The binder covers a patch of a Paenibacillus YraN family protein where a helix ends, turns and runs into a strand. The end of the helix is largely hydrophobic, with charged side chains on either side. The binder is a nanobody, and both chains are numbered sequentially rather than by an antibody scheme. Every structure and outcome here is computed, and nothing has been measured.

Target: MTKSRKAAGTEGERLAQEHLALYGYEILDVNWRCKAGELDIVAKKDGTLIFVEVRARTASSMHAFGAPQESVDYRKRMKLRRLAEIYLLQTGRSGVPVRFDVIAVTLASIGGASDIRHIQNAL

Starting nanobody: QVQLQESGGGTVQPGGSLKLSCSAAPESFSSIYIMGWFRQAPGQEREFVAGILLNRDRTYYADSVKGRFTISRDNAMNAVYLQMNSVKAEDTAVYYCAAITKRLSTSRGFFYAYWGQGTQVTVSS

Predicted structure:
Amino acid sequence: MTKSRKAAGTEGERLAQEHLALYGYEILDVNWRCKAGELDIVAKKDGTLIFVEVRARTASSMHAFGAPQESVDYRKRMKLRRLAEIYLLQTGRSGVPVRFDVIAVTLASIGGASDIRHIQNAL
Amino acid sequence: QVQLQESGGGTVQPGGSLKLSCSAAPESFSSIYIMGWFRQAPGQEREFVAGILLNRDRTYYADSVKGRFTISRDNAMNAVYLQMNSVKAEDTAVYYCAAITKRLSTSRGFFYAYWGQGTQVTVSS
Repeated sequence: MTKSRKAAGTEGERLAQEHLALYGYEILDVNWRCKAGELDIVAKKDGTLIFVEVRARTASSMHAFGAPQESVDYRKRMKLRRLAEIYLLQTGRSGVPVRFDVIAVTLASIGGASDIRHIQNAL
Repeated sequence: QVQLQESGGGTVQPGGSLKLSCSAAPESFSSIYIMGWFRQAPGQEREFVAGILLNRDRTYYADSVKGRFTISRDNAMNAVYLQMNSVKAEDTAVYYCAAITKRLSTSRGFFYAYWGQGTQVTVSS
């Protein structure tokens, strides 16, 4: 199962990107990194910049994901806000409205997703 | 470059049905990855209605139209359709088809780049 966690994360991120694009979001960056950490997806819609965290699981590991926490803990929230501030500064987008979302992907055993949940304003 | 052509708009009574189509030249259609329908009523933001991933025939709908509208494809006609059933006054809008052709790389620009001219749908009160 060692391939499964990294491959599931990568496939989950691909599926989240398709979901966002299909619903009219513009993908600006994926897997953006700086010294403070990384952001999974940065997207734009209607003048708002959306930082999206992707959570992926297989159907067989559904139990770990089936007790949904729609919010993140305080430490994770502060880290994500710091990363967003660095992103805004480095891309010249200071002052742009921001939003933090979660996309939860349940991967099908034969590929693709059996479910995608997009939780807006998850922080 | 992709050129999209909508047709099928018009006036329909509440509870009625209407079918919109969106076509492209065969060469353009084969390059489309995602096709979507959007709508815009006067004074409102343009909103997503329905979409289809053409490589997998996977369809998606806005909550406001689930169970009433169906998106489908016809490869022989190089077209995508929006079947509108049980229409409501709130469905009155200009309907646009739009396309995402190629997934751009990790940096920028994966979005609906190509849009039709729009077709008016009016649900009579």

At the start, the binder's I34, F48, L53, Y60 and Y112 gather around target L22, while CDR3 pairs its backbone with target I27. Each design is made from, and compared with, the best so far, which I call the incumbent.

## Design 1

With R56->K in CDR2 and S105->G in CDR3, the binder is predicted to grip the target less tightly. R56 sits near the like charge of target R14, whereas lysine has no stable contact, and neither residue at 105 finds a partner. The pose shifts, giving framework R46 a salt bridge to target E26 but taking binder L53 off target L22. That rearrangement may outweigh any relief from repulsion, and the starting design stays.

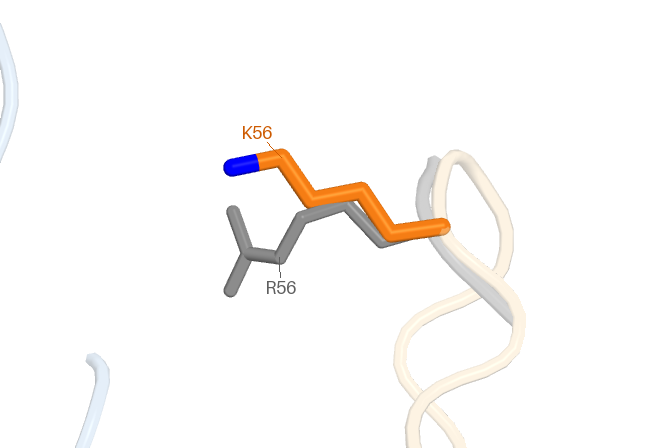
R56->K, with the old binder laid onto the new pose and no target residue near enough to draw; close-ups show old side chains in gray, new ones in orange and target residues in blue. The close-ups each come from a single predicted structure, whose polar contacts are dashed; the text follows the consensus of the predictions, so the two can differ.

## Design 2

Versus the incumbent, the variant with L104->P and F111->Y, both in CDR3, is predicted to be the stronger binder. L104 has no steady partner, but proline lies against target R14 and Q17, and binder F110 now also reaches target Q17 and E18. Either ring at 111 rests on target E26. Proline restricts the backbone and may settle the loop against the helix, though its effect is not isolated. Both substitutions are carried forward.

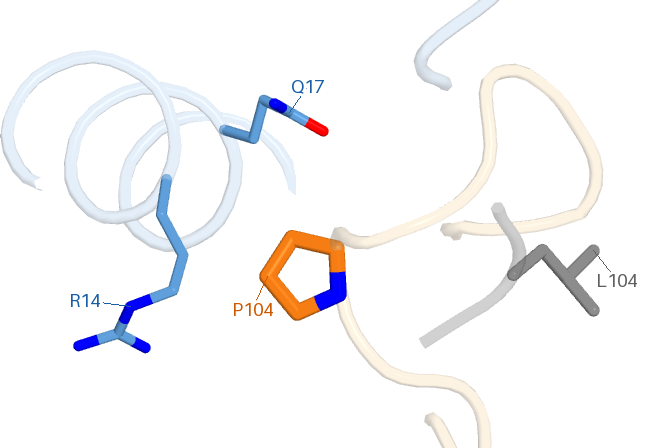
L104->P beside target R14 and Q17, with the old binder laid onto the new pose.

## Design 3

I100->M with G109->M, in CDR3, is computed to be strongly unfavorable. In the incumbent, I100 sits on target A21 and G109 just grazes target I27. The variant cannot be placed with confidence, so there are no new contacts to read. Methionine may fit poorly over the alanine, or the loop may need glycine's backbone freedom. Neither is kept.

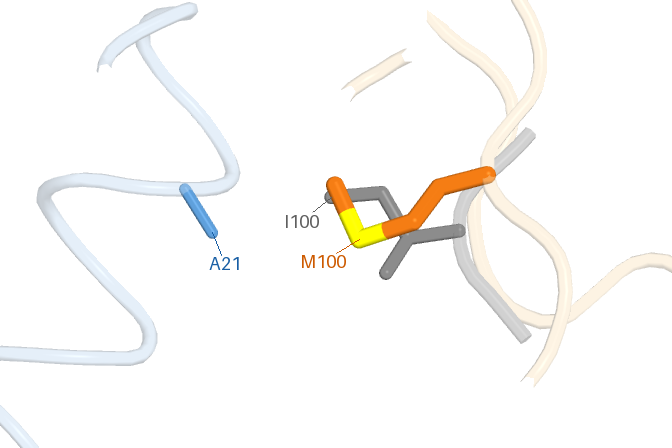
I100->M beside target A21.

## Design 4

With Y33->N in CDR1 and R108->N in CDR3, the binder is expected to grip far less tightly. Y33 hydrogen-bonds to target R14 and E18 and leans on E18, while R108 forms a salt bridge with target D29, albeit near target R93. No reliable pose emerges, perhaps because asparagine is too short to reach these partners. The incumbent stands.

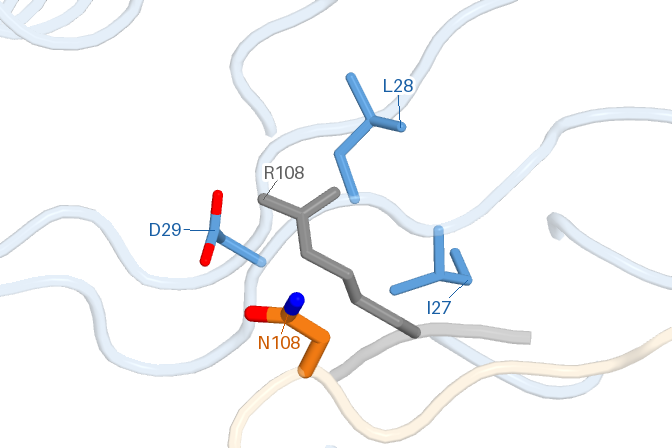
R108->N near target I27, L28 and D29, with the variant laid onto the earlier pose.

## Design 5

The variant with Y33->K and, in CDR2, L53->Y is modelled as a weaker binder than the incumbent. Lysine trades tyrosine's hydrogen bonds and packing for a salt bridge to target E18, but brings positive charge close to target R14. Y53 keeps leucine's contact with target L22 and adds E18, while binder P104 comes off the helix. The gains apparently do not cover the losses, and the pair is dropped.

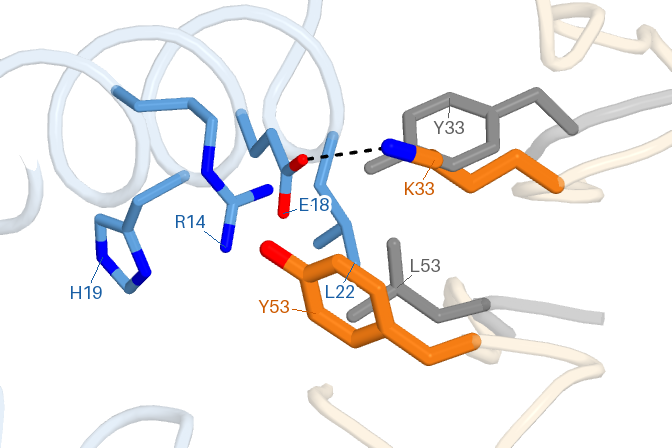
L53->Y and Y33->K among target R14, E18, H19 and L22.

## Design 6

L53->D with R108->Y is predicted to be very unfavorable. It removes a leucine that touches target L22 and an arginine that pairs with target D29, and the resulting pose is uncertain. Burying a carboxylate against leucine, near the acidic target E18, is plausibly costly, but the tyrosine may share the blame. Both are discarded.

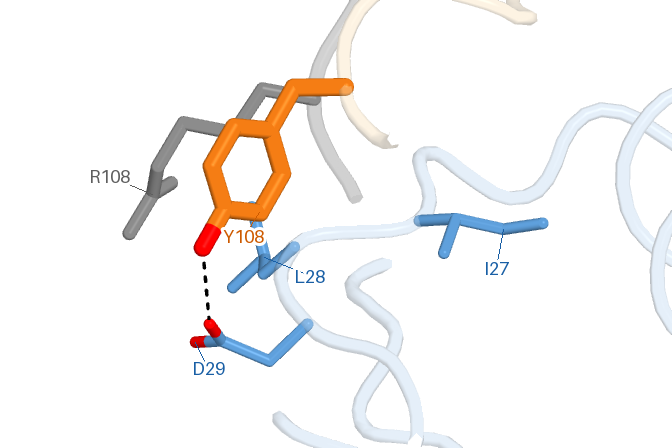
R108->Y near target I27, L28 and D29.

## Design 7

The I100->L, Y111->P form has a much looser predicted grip. Leucine loses isoleucine's contact with target A21, and proline lands on A21 instead of target E26, where tyrosine lay. Binder G109 gains a backbone hydrogen bond to target I27, but F110 leaves target Q17 and E18, and P104 leaves target R14. I read this as a distorted CDR3 that covers the helix poorly. The incumbent is unchanged.

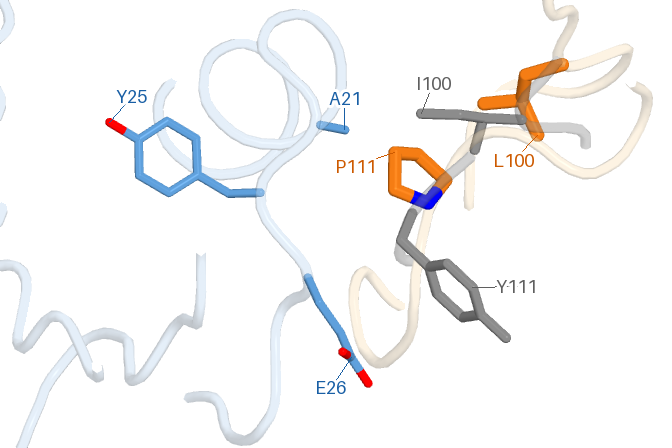
Y111->P and I100->L with target A21, Y25 and E26.

## Design 8

Against the incumbent, the variant with I34->V in CDR1 and R58->A in CDR2 is expected to bind far more weakly. I34 packs against target L22, whereas R58 only brushes target A113. The variant has no dependable pose, and these contacts hardly explain so large a drop, unless the fit around L22 is very exacting. Neither substitution is retained.

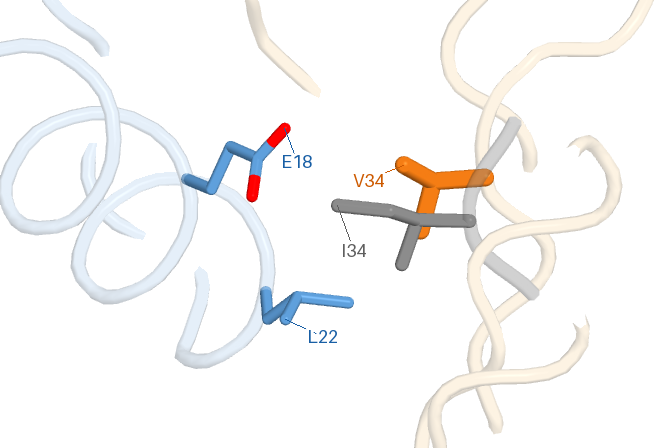
I34->V beside target E18 and L22.

## Design 9

T106->I with F110->H, in CDR3, is modelled as highly unfavorable. Position 106 gives up only a glancing contact with target V30. F110, however, spans target Q17, E18, A21 and I27 and pairs its backbone with I27. Histidine instead lies against target E26 and hydrogen-bonds to it, while binder P104 loses target R14. The smaller, more polar ring seems unable to bridge helix and strand, and the pair is set aside.

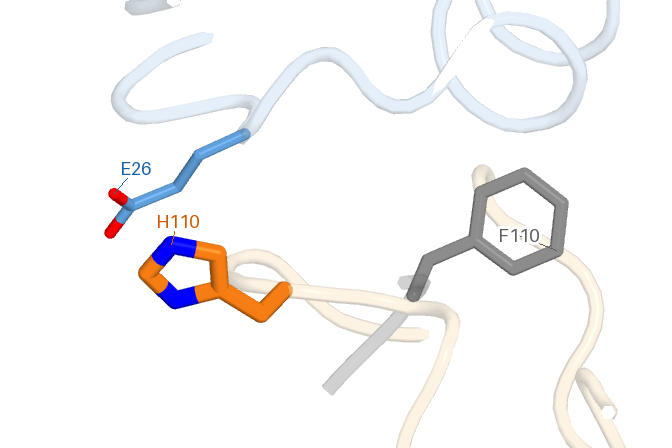
F110->H beside target E26, with the old binder laid onto the new pose.

## Design 10

With I34->T and P104->L, the binder is predicted to hold the target far less tightly. The residues replaced are I34, on target L22, and P104, on target R14 and Q17, and no trustworthy pose remains. The starting design docks with leucine at 104, so I suspect that polar threonine beside L22 adds to the cost of losing proline. The incumbent stays.

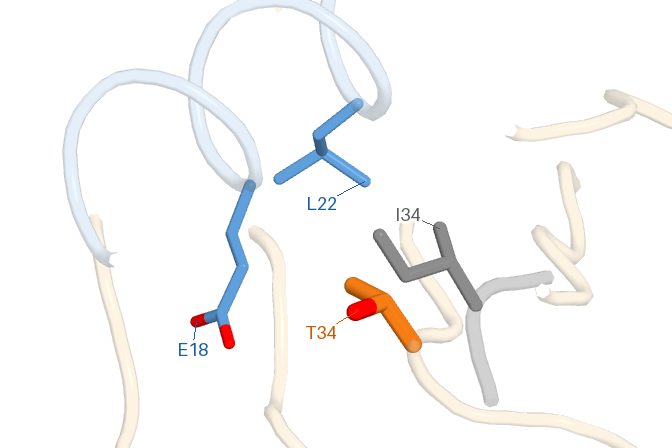
I34->T beside target E18 and L22.

## Design 11

The variant with S107->H and Y112->M, in CDR3, is computed to be a much weaker binder than the incumbent. S107 has no lasting contact, but Y112 covers target L22 and G24 and hydrogen-bonds to the L22 backbone. Methionine has neither the ring nor the hydroxyl, which may be why the variant has no convincing placement. Both are dropped.

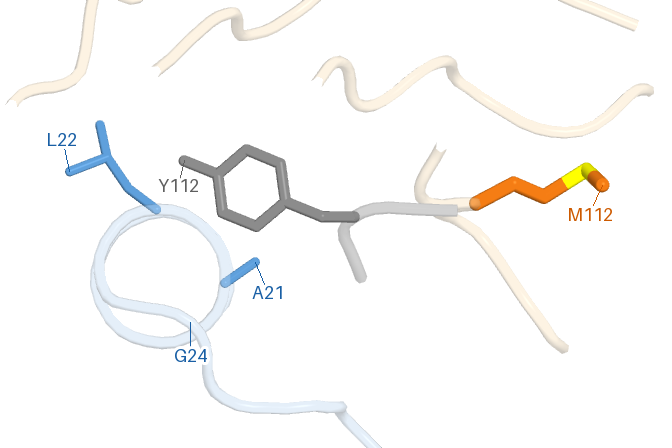
Y112->M near target A21, L22 and G24, with the variant laid onto the earlier pose.

## Design 12

S105->G with Y111->R is predicted to be favorable. Arginine preserves tyrosine's packing against target E26 and adds a salt bridge to it. Where serine had no partner, the backbone of G105 hydrogen-bonds to target Q17. The same glycine makes no such bond in design 1, so its role may depend on context, perhaps on the neighboring P104. The credit cannot be divided, and both enter the incumbent.

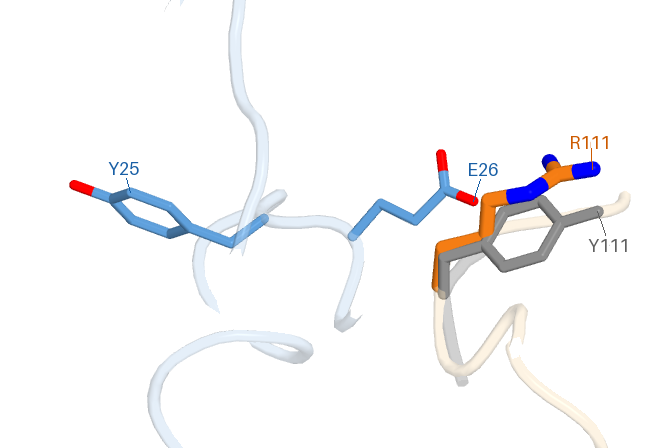
Y111->R beside target Y25 and E26.

## Design 13

The I100->N, R111->F form is expected to grip much less tightly. Asparagine loses the contact with target A21, and phenylalanine moves onto target A21 and L22, giving up arginine's salt bridge with E26. The pose shifts, and binder Y33 and L53 no longer pack against target E18, nor F48 against L22. Since the starting design accommodates F111, a polar residue at 100 probably contributes. Neither is kept.

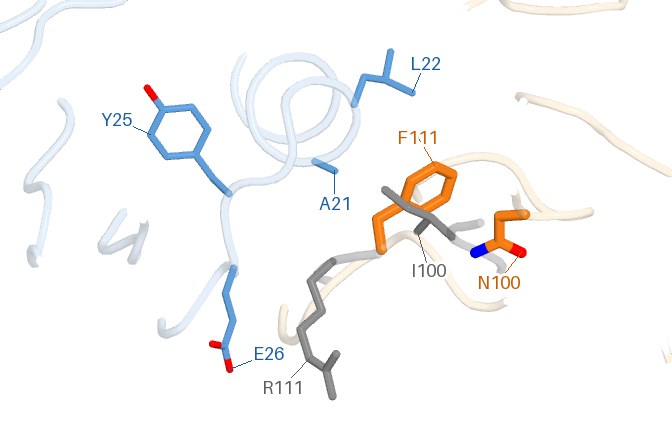
R111->F and I100->N among target A21, L22, Y25 and E26.

## Design 14

Versus the incumbent, the R56->A, R108->K variant is predicted to be about as good a binder. Alanine gives up R56's salt bridge to target E18. Lysine loses R108's salt bridge to target D29 and its hydrogen bond to the L28 backbone, and only skims I27 and L28. Binder L53 also slips off target L22. Each arginine sits near a like charge, target R14 or R93, so attraction and repulsion may roughly cancel. With no clear gain, the incumbent keeps both arginines.

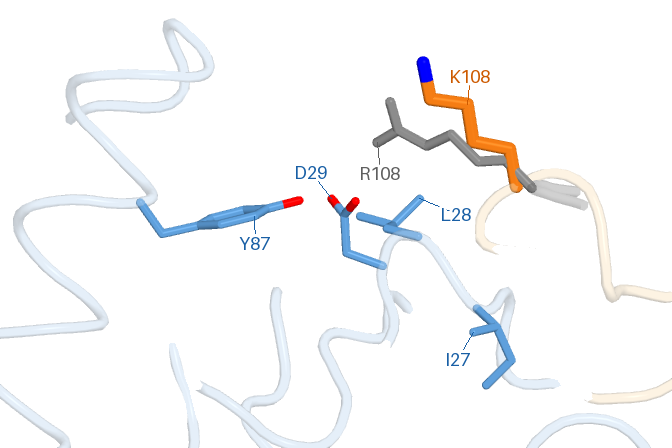
R108->K near target I27, L28, D29 and Y87.

## Design 15

I34->M with R56->T is computed to be unfavorable. Methionine keeps the contact with target L22 and extends to E18, while threonine loses arginine's salt bridge. Binder P104 also gains target E18, but L53 loses both E18 and L22. Given that design 14 tolerates removing R56, the longer methionine may be crowding out L53. The incumbent stands.

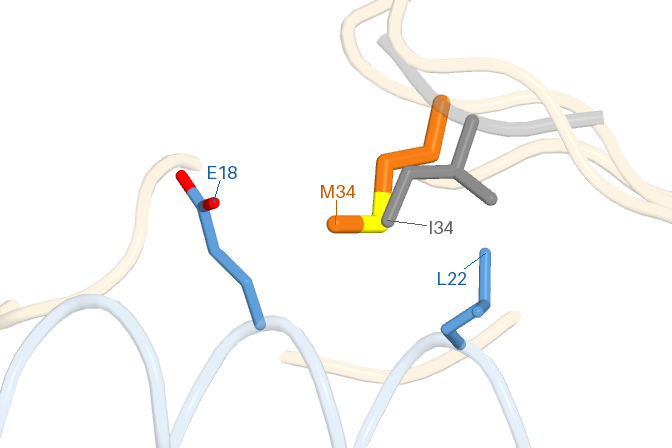
I34->M beside target E18 and L22.

## Design 16

With Y33->H and G105->I, the modelled grip is far weaker. Histidine retains the hydrogen bond to target E18 but not tyrosine's packing. Isoleucine presses on target Q17 and E18 in place of glycine's backbone hydrogen bond, while binder P104 loses target R14 and F110 loses target E18. Bulk at 105 may wedge the loop off the helix, though histidine could also contribute. Neither is carried forward.

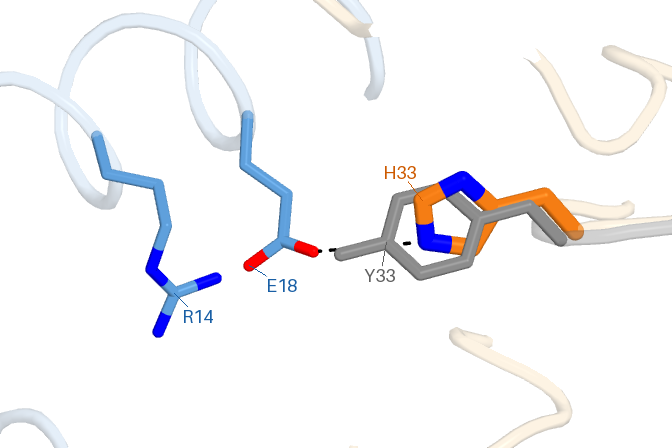
Y33->H beside target R14 and E18.

## What this target wants

The best overall is design 12, which carries L104->P, S105->G and F111->R (by way of tyrosine). It is predicted to bind far better than the start, with a confidently modelled interface.

Final nanobody: QVQLQESGGGTVQPGGSLKLSCSAAPESFSSIYIMGWFRQAPGQEREFVAGILLNRDRTYYADSVKGRFTISRDNAMNAVYLQMNSVKAEDTAVYYCAAITKRPGTSRGFRYAYWGQGTQVTVSS

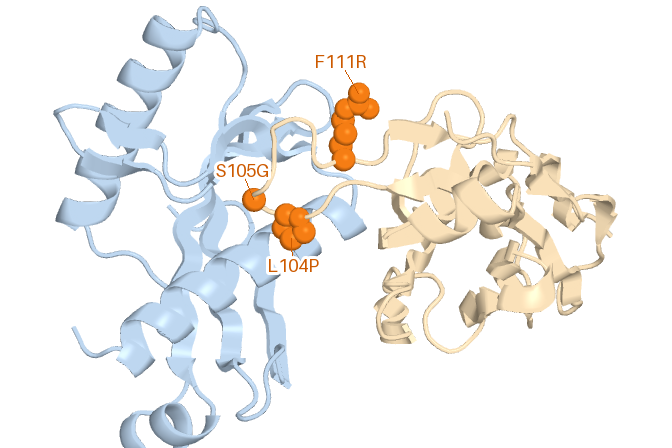
The final complex, with the target in pale blue, the binder in pale orange and side chains that differ from the start as orange spheres.

Because the substitutions come in pairs, preferences at single positions are inferences. The predictions favor a snug hydrophobic collar around target A21 and L22, made from binder I34, L53 and I100 and the aromatic F48, Y60 and Y112. They also favor phenylalanine at 110 to span helix and strand, and tyrosine at 33 to both pack and hydrogen-bond with target E18.

The predicted gains lie in CDR3, with proline and glycine at 104 and 105 close against the helix, and arginine at 111 facing target E26. The salt bridges from binder 56 and 108, each beside a like charge, appear dispensable. The predictions argue against polar or reshaped side chains in the collar, smaller polar replacements for the aromatics, bulk at 105 and proline at 111.